Side chains at the interface of a minibinder with NfuA

A phenylalanine on a strand of the target, two places along from an aspartate, gave this site an aromatic surface with a negative charge beside it. The target was the Fe/S biogenesis protein NfuA from Buchnera aphidicola subsp. Cinara cedri, and the binder was a 63-residue minibinder. The structures and binding effects described here, however plausible, were computed and not measured.

Target sequence: MIKISKKAKKYIIKLLSKQELGTNIRIFVDSPGTMYAECGMAYCDMNDIDKKNDHKFSFDFFDVYIHKLMLPFLKDSIIDLVKNDLGTKITLKAPYAKILNKSKNFSQLQNSIKNFLTTQINPKLLLHGGSVALYDITDSGVVFLKFSGGCNGCSMIDITLKKGIEKKLIKNFPEISSVEDVTHHISGKHSYY

Starting binder: GETFEIENISRSVYRVLYRRDGREKEFIFIAPTEEDDKLSEKEQKSIIYRFLMSLLRLIRKFQ

In silico complex, binder last:
Amino acid sequence: MIKISKKAKKYIIKLLSKQELGTNIRIFVDSPGTMYAECGMAYCDMNDIDKKNDHKFSFDFFDVYIHKLMLPFLKDSIIDLVKNDLGTKITLKAPYAKILNKSKNFSQLQNSIKNFLTTQINPKLLLHGGSVALYDITDSGVVFLKFSGGCNGCSMIDITLKKGIEKKLIKNFPEISSVEDVTHHISGKHSYY
Amino acid sequence: GETFEIENISRSVYRVLYRRDGREKEFIFIAPTEEDDKLSEKEQKSIIYRFLMSLLRLIRKFQ
Repeated sequence: MIKISKKAKKYIIKLLSKQELGTNIRIFVDSPGTMYAECGMAYCDMNDIDKKNDHKFSFDFFDVYIHKLMLPFLKDSIIDLVKNDLGTKITLKAPYAKILNKSKNFSQLQNSIKNFLTTQINPKLLLHGGSVALYDITDSGVVFLKFSGGCNGCSMIDITLKKGIEKKLIKNFPEISSVEDVTHHISGKHSYY
Repeated sequence: GETFEIENISRSVYRVLYRRDGREKEFIFIAPTEEDDKLSEKEQKSIIYRFLMSLLRLIRKFQ
């Protein structure tokens, strides 16, 4: 369950009042179940809602949408408002964002994915000095990949290439629901480009 | 290909203009975690890039 303080609710209403009618909030987690997990919020319109996979939480004057795969990581989250010398900021505390739950037979799936990356994906990446490794996988089927190679601190992978790898993984492993890139979290610095 | 532009429009609020194959979509992200005031502009944009990639995977249907 997501809790939003009274002050945060009023502030969100104010932000949304400047948007087109029907604009609501999406909450999500990048790199869920890892030590580098980061929670984010985004404006969400009707075209971005997936009625099959999104859960809706109503807060009087707006709704919050959360993809069902993210729900375990956002359990007991608290959204609050902080005011200081730098101004006003919404905060989100998610006690389970970094907690990974694993199911039975996890090692068999992990090994199969590792083998697939080694035999079907990495030979092509190695032609360009790159590689990809399985970092982890969740009970809900979210796969975390770490990309390596290239120049110092610039392990940026083209969006098209990442989506191609994701499609191949999902095609070959029905247990996989989505794929996340954790490359930039592991370096200890946020490298971009 | 794909391109994107990230603009900080107010404290912890970012606009991303995402383009793919002649189509474009605007996202507005709020970064409610960690002290983004301690991060460089480059580091802040890196977090927003992660948010963009995560959101594209979540709200897009896999095909």

The I30Y variant's predicted grip on the target was looser than the starting design's. I30, on the binder's third strand, made a backbone hydrogen bond with target M41. Tyrosine kept it, packed on target L15, M41 and Y43, and hydrogen-bonded to Y43. However, binder P32 lost its packing on target M41, so accommodating the ring may have disturbed its neighbours.

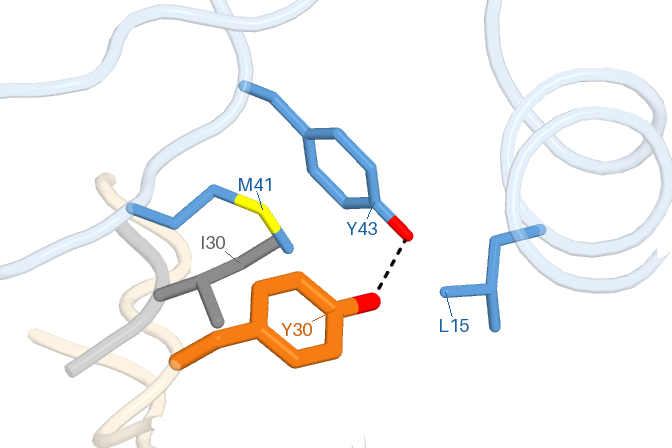
I30Y with target L15, M41 and Y43, showing the old side chain in gray, the new in orange and target residues in blue. Throughout, dashed lines are the polar contacts of just the one model drawn; some don't hold up in repeat predictions, and the text doesn't count them.

With T33K and D37I, the binder was predicted to bind far less strongly than the running best. Loop residue T33 had only grazed target E38 and K89, while D37, in the first helix, had rested on target L86. The variant could not be placed reliably, so neither its contacts nor the responsible change could be identified.

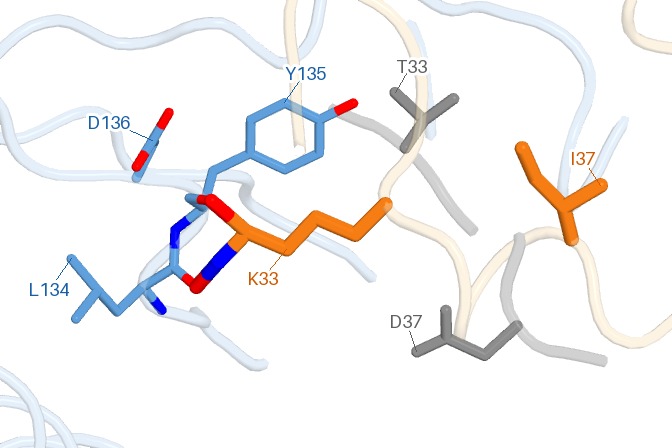
T33K and D37I with target L134, Y135 and D136, the old binder laid onto the new pose.

Swapped into the running best, K25H and I47H impaired modelled binding. The binder's third strand lost the salt bridge from K25 to target D48, while H47, in the second helix, gained a hydrogen bond to target E38, and the binder shifted. Histidine, being mostly uncharged, is a poor substitute for lysine beside an acid, but either change could have caused the decline.

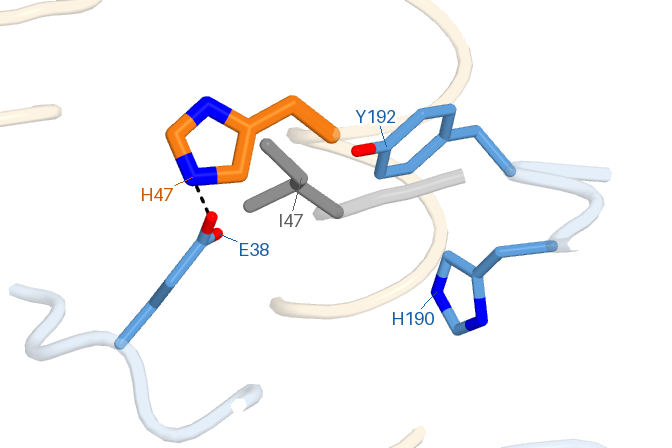
I47H with target E38, H190 and Y192.

The binder was next modified through S46R, and its predicted affinity held steady. This second-helix serine had no lasting contact, whereas arginine reached target H185. The pose moved and binder S54 lost its hydrogen bond to target D30, so gains and losses may have cancelled.

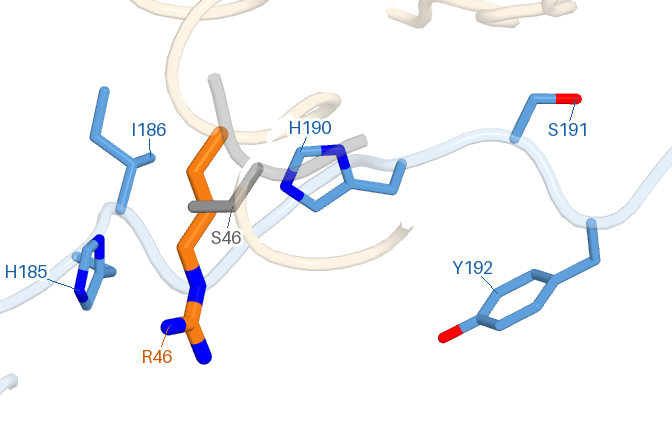
S46R with target H185, I186, H190, S191 and Y192.

For F4V, computed binding moved in neither direction. F4, on the binder's first strand, had lain against target Y192, and the smaller valine found no stable partner in a shifted pose. That aromatic contact appeared dispensable.

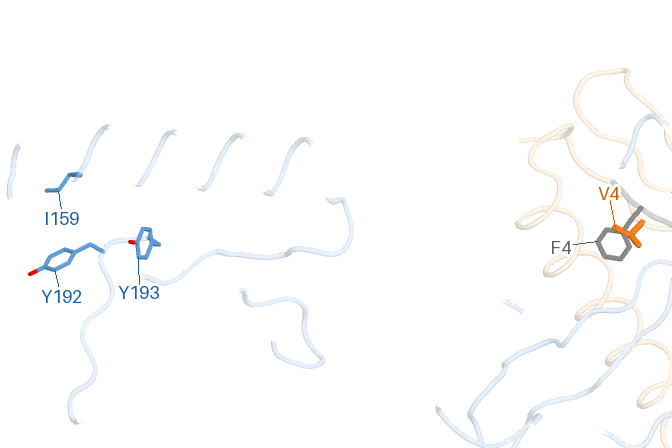
F4V with target I159, Y192 and Y193.

The V13I variant's predicted grip was tighter than before. Valine, on the binder's second strand, had made no persistent contact, but isoleucine reached target L15, and binder I30 gained packing on target M41. One extra carbon probably closed a hydrophobic gap while keeping the branched shape that suits a strand. V13I was carried forward in the new running best.

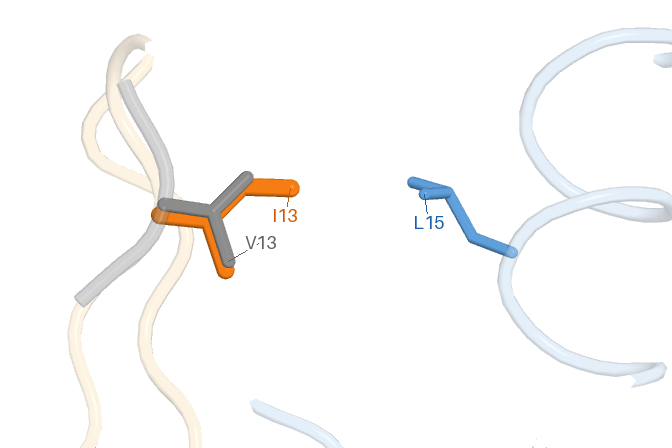
V13I with target L15.

The variant carrying F29L and R57N probably bound less strongly than the running best, by prediction. On the third strand, F29 had touched target F28 and A42, and leucine kept only A42. In the second helix, asparagine traded R57's salt bridge with target E166 for packing on target Y193. Either loss might have mattered.

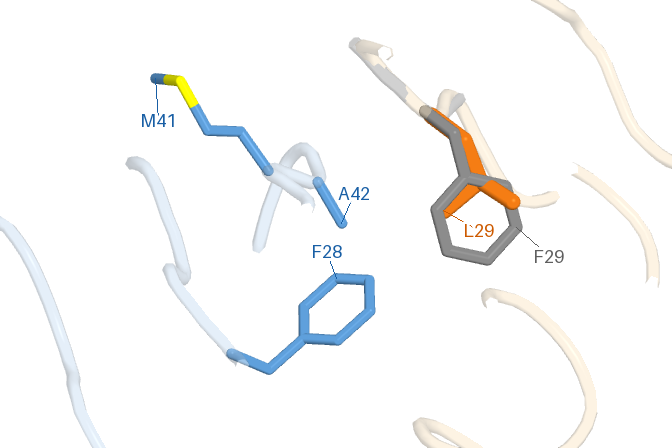
F29L with target F28, M41 and A42.

Introduced together, R11Y and F29W severely impaired predicted binding. Loop residue R11 had hydrogen-bonded to target N84 and the backbone of G87; tyrosine kept the packing nearby but bonded to target K89 instead. Tryptophan gave up target F28 and A42 and merely brushed M41. The binder moved, and its I28 lost the backbone bond to target Y43. Added bulk may have disrupted the strand pairing, though neither change was tested alone.

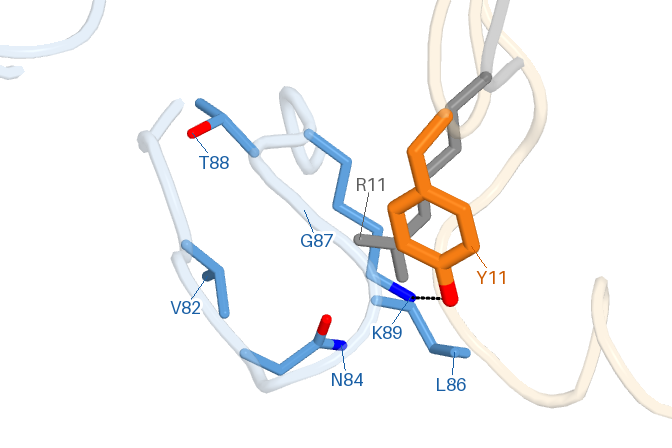
R11Y with target V82, N84, L86, G87, T88 and K89.

When the binder took on S46D, its expected affinity stayed about level. Neither serine nor aspartate held a steady target contact. Since arginine had also been tolerated, this helix position seemed indifferent to charge.

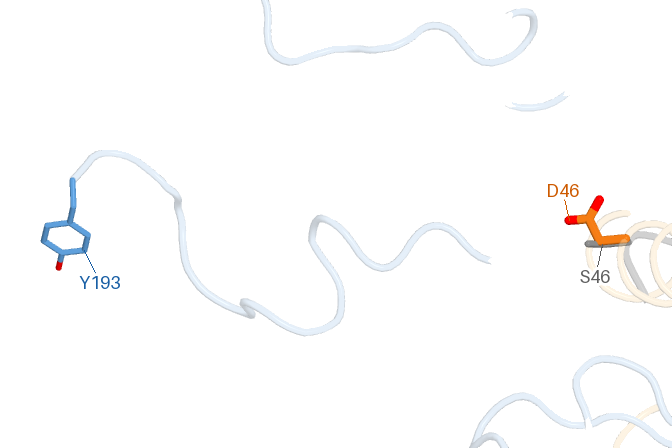
S46D with target Y193.

For F29M, the predicted trend in binding was flat. Methionine only skimmed target M41 and A42, where phenylalanine had packed on target F28 and A42. An aromatic ring was apparently not essential at this strand position.

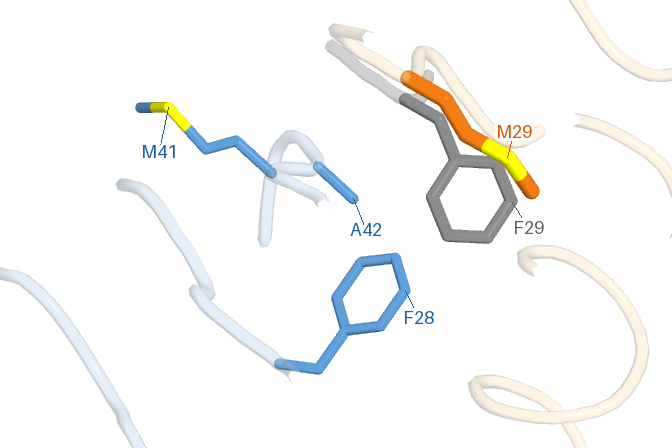
F29M with target F28, M41 and A42.

The E43I variant's modelled grip was looser than that of the running best. Neither side chain at this second-helix position engaged the target consistently. Contacts elsewhere were both gained and lost, and they did not explain the result.

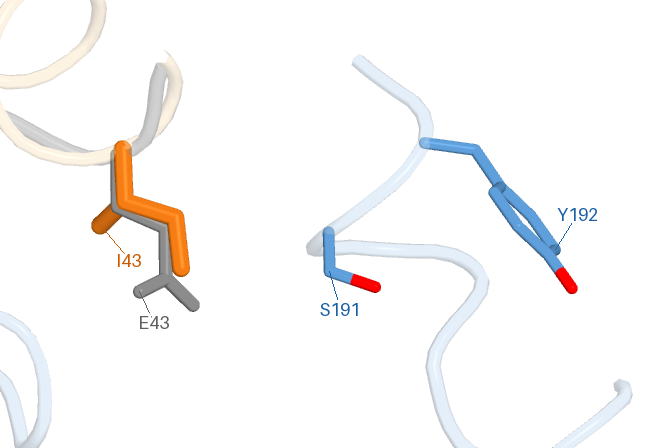
E43I with target S191 and Y192.

With F29I and S54V, the binder was predicted to bind more strongly than the running best. Isoleucine made only glancing contact with target M41 and A42. In the second helix, valine kept serine's packing on target D30 and added target F28. As the pose shifted, binder L55 left target R26 for F28 and A42, the surface that binder F29 had covered. The helix seemed to have taken over this hydrophobic patch, although the credit belonged to the pair. Both changes were carried forward.

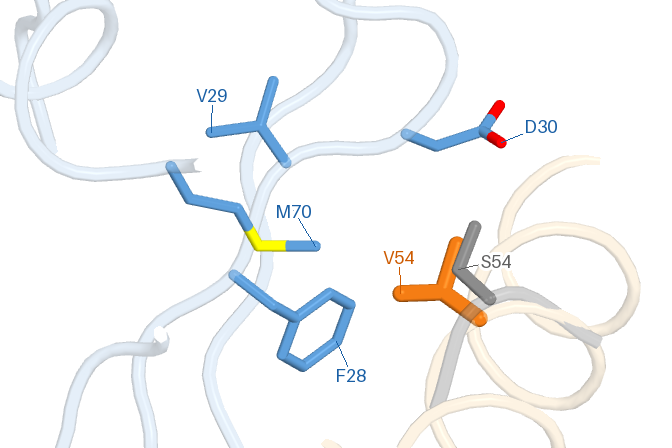
S54V with target F28, V29, D30 and M70.

Placed in this new running best, K61S did not appreciably alter computed binding. The lysine, in a loop near the binder's C-terminus, had no regular partner, while serine touched target N47. So small a contact presumably contributed little.

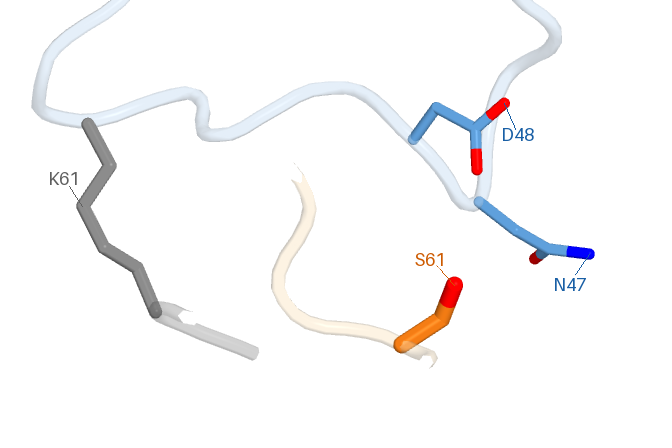
K61S with target N47 and D48, the old binder laid onto the new pose.

After the L58E change, predicted affinity held steady. This second-helix leucine had packed on target H67 and M70. Glutamate kept H67, lost M70 and formed a salt bridge with target R26, so a charge pair may have compensated for lost hydrophobic contact.

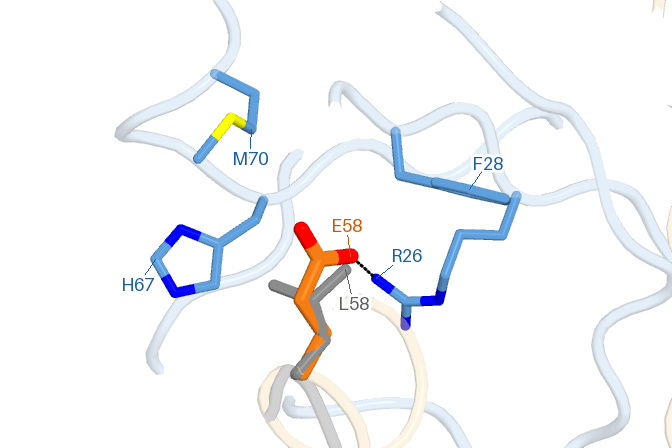
L58E with target R26, F28, H67 and M70, the old binder laid onto the new pose.

For F51W, the direction of predicted binding was downward. From the second helix, F51 lay across target F28, D30, E38, C39 and G40. Tryptophan kept these partners and added a hydrogen bond to E38, but neighbouring binder R50 lost its packing on target D30 and its bond to the backbone of target Y36, pairing with E38 instead. The larger ring may have displaced that arginine.

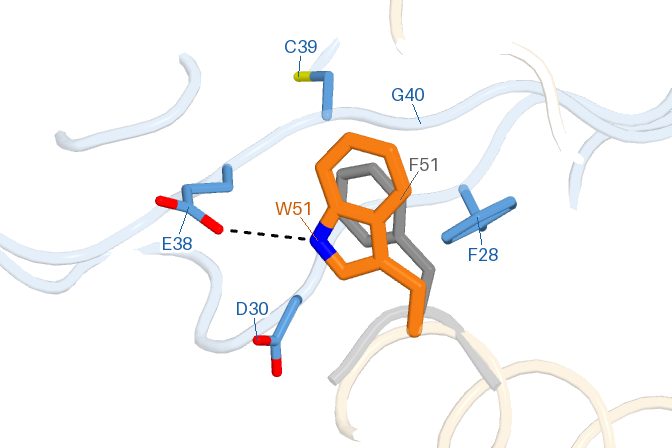
F51W with target F28, D30, E38, C39 and G40.

The T33S variant's computed grip was slightly tighter than before. Both loop residues hydrogen-bonded through their backbone to target K89. That lysine gained a salt bridge with binder D37 and lost its packing with binder D36, so removing a methyl group perhaps let the adjoining helix settle differently. T33S was carried forward.

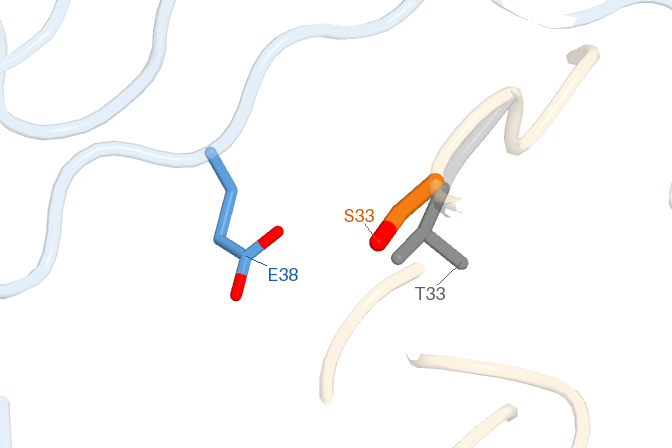
T33S with target E38.

The variant with R11N and D36E was expected to bind about as strongly as the running best. Asparagine preserved the loop's hydrogen bonds to target N84 and the G87 backbone and added one to the T88 backbone. It packed less, but removed a positive charge from beside target K89. In the first helix, E36 formed a salt bridge with K89, which D36 had scarcely reached, while binder D37 lost its own. The exchanges appeared to balance.

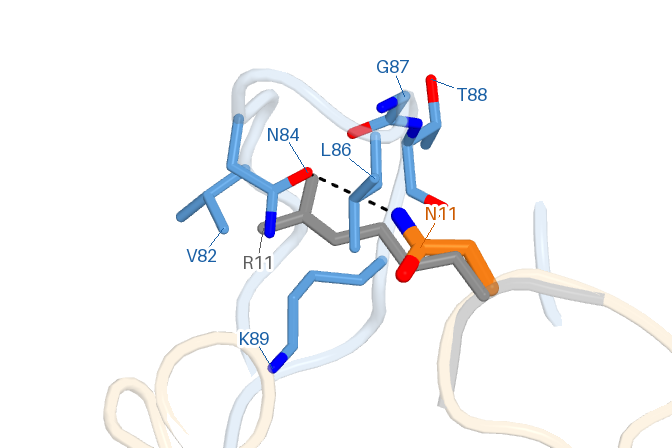
R11N with target V82, N84, L86, G87, T88 and K89.

The best design overall combined V13I, F29I, T33S and S54V. It ranked far above the start in predicted binding, and its interface was modelled with confidence.

Final binder: GETFEIENISRSIYRVLYRRDGREKEFIIIAPSEEDDKLSEKEQKSIIYRFLMVLLRLIRKFQ

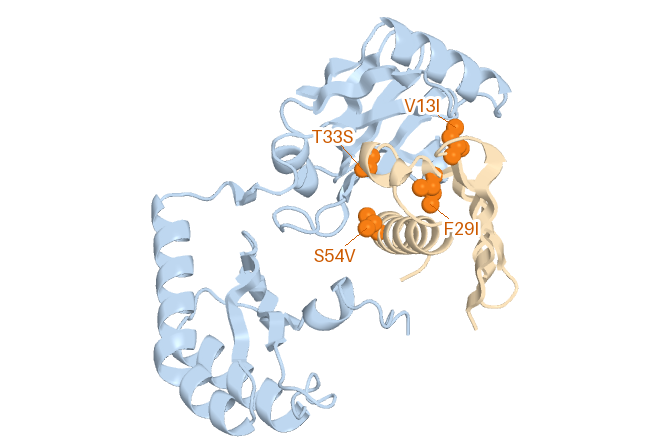
The final complex, with the target in pale blue, the binder in pale orange and side chains that differ from the start as orange spheres.

Taken together, the predictions favored a binder anchored by backbone hydrogen bonds, from I28, I30 and P32 to target Y43, M41 and L92 respectively. Around that anchor they favored hydrophobic side chains of moderate size: isoleucine at binder position 13 to reach target L15, phenylalanine at 51, and isoleucine at 29 paired with valine at 54, an arrangement that gathered binder F51, V54 and L55 around target F28.

Polar contacts completed the preferred interface. Binder K25, E34, D37 and R50 met opposite charges at target D48, K93, K89 and D30, binder position 11 supplied hydrogen bonds to the target loop around N84, and serine had a slight edge over threonine at 33. Binder positions 4, 46, 58 and 61 tolerated the changes tried. The predictions argued against larger rings at 30 and 51, even with extra hydrogen bonds, against isoleucine at 43, and against K25H with I47H. Most of all, they disfavored T33K with D37I and R11Y with F29W.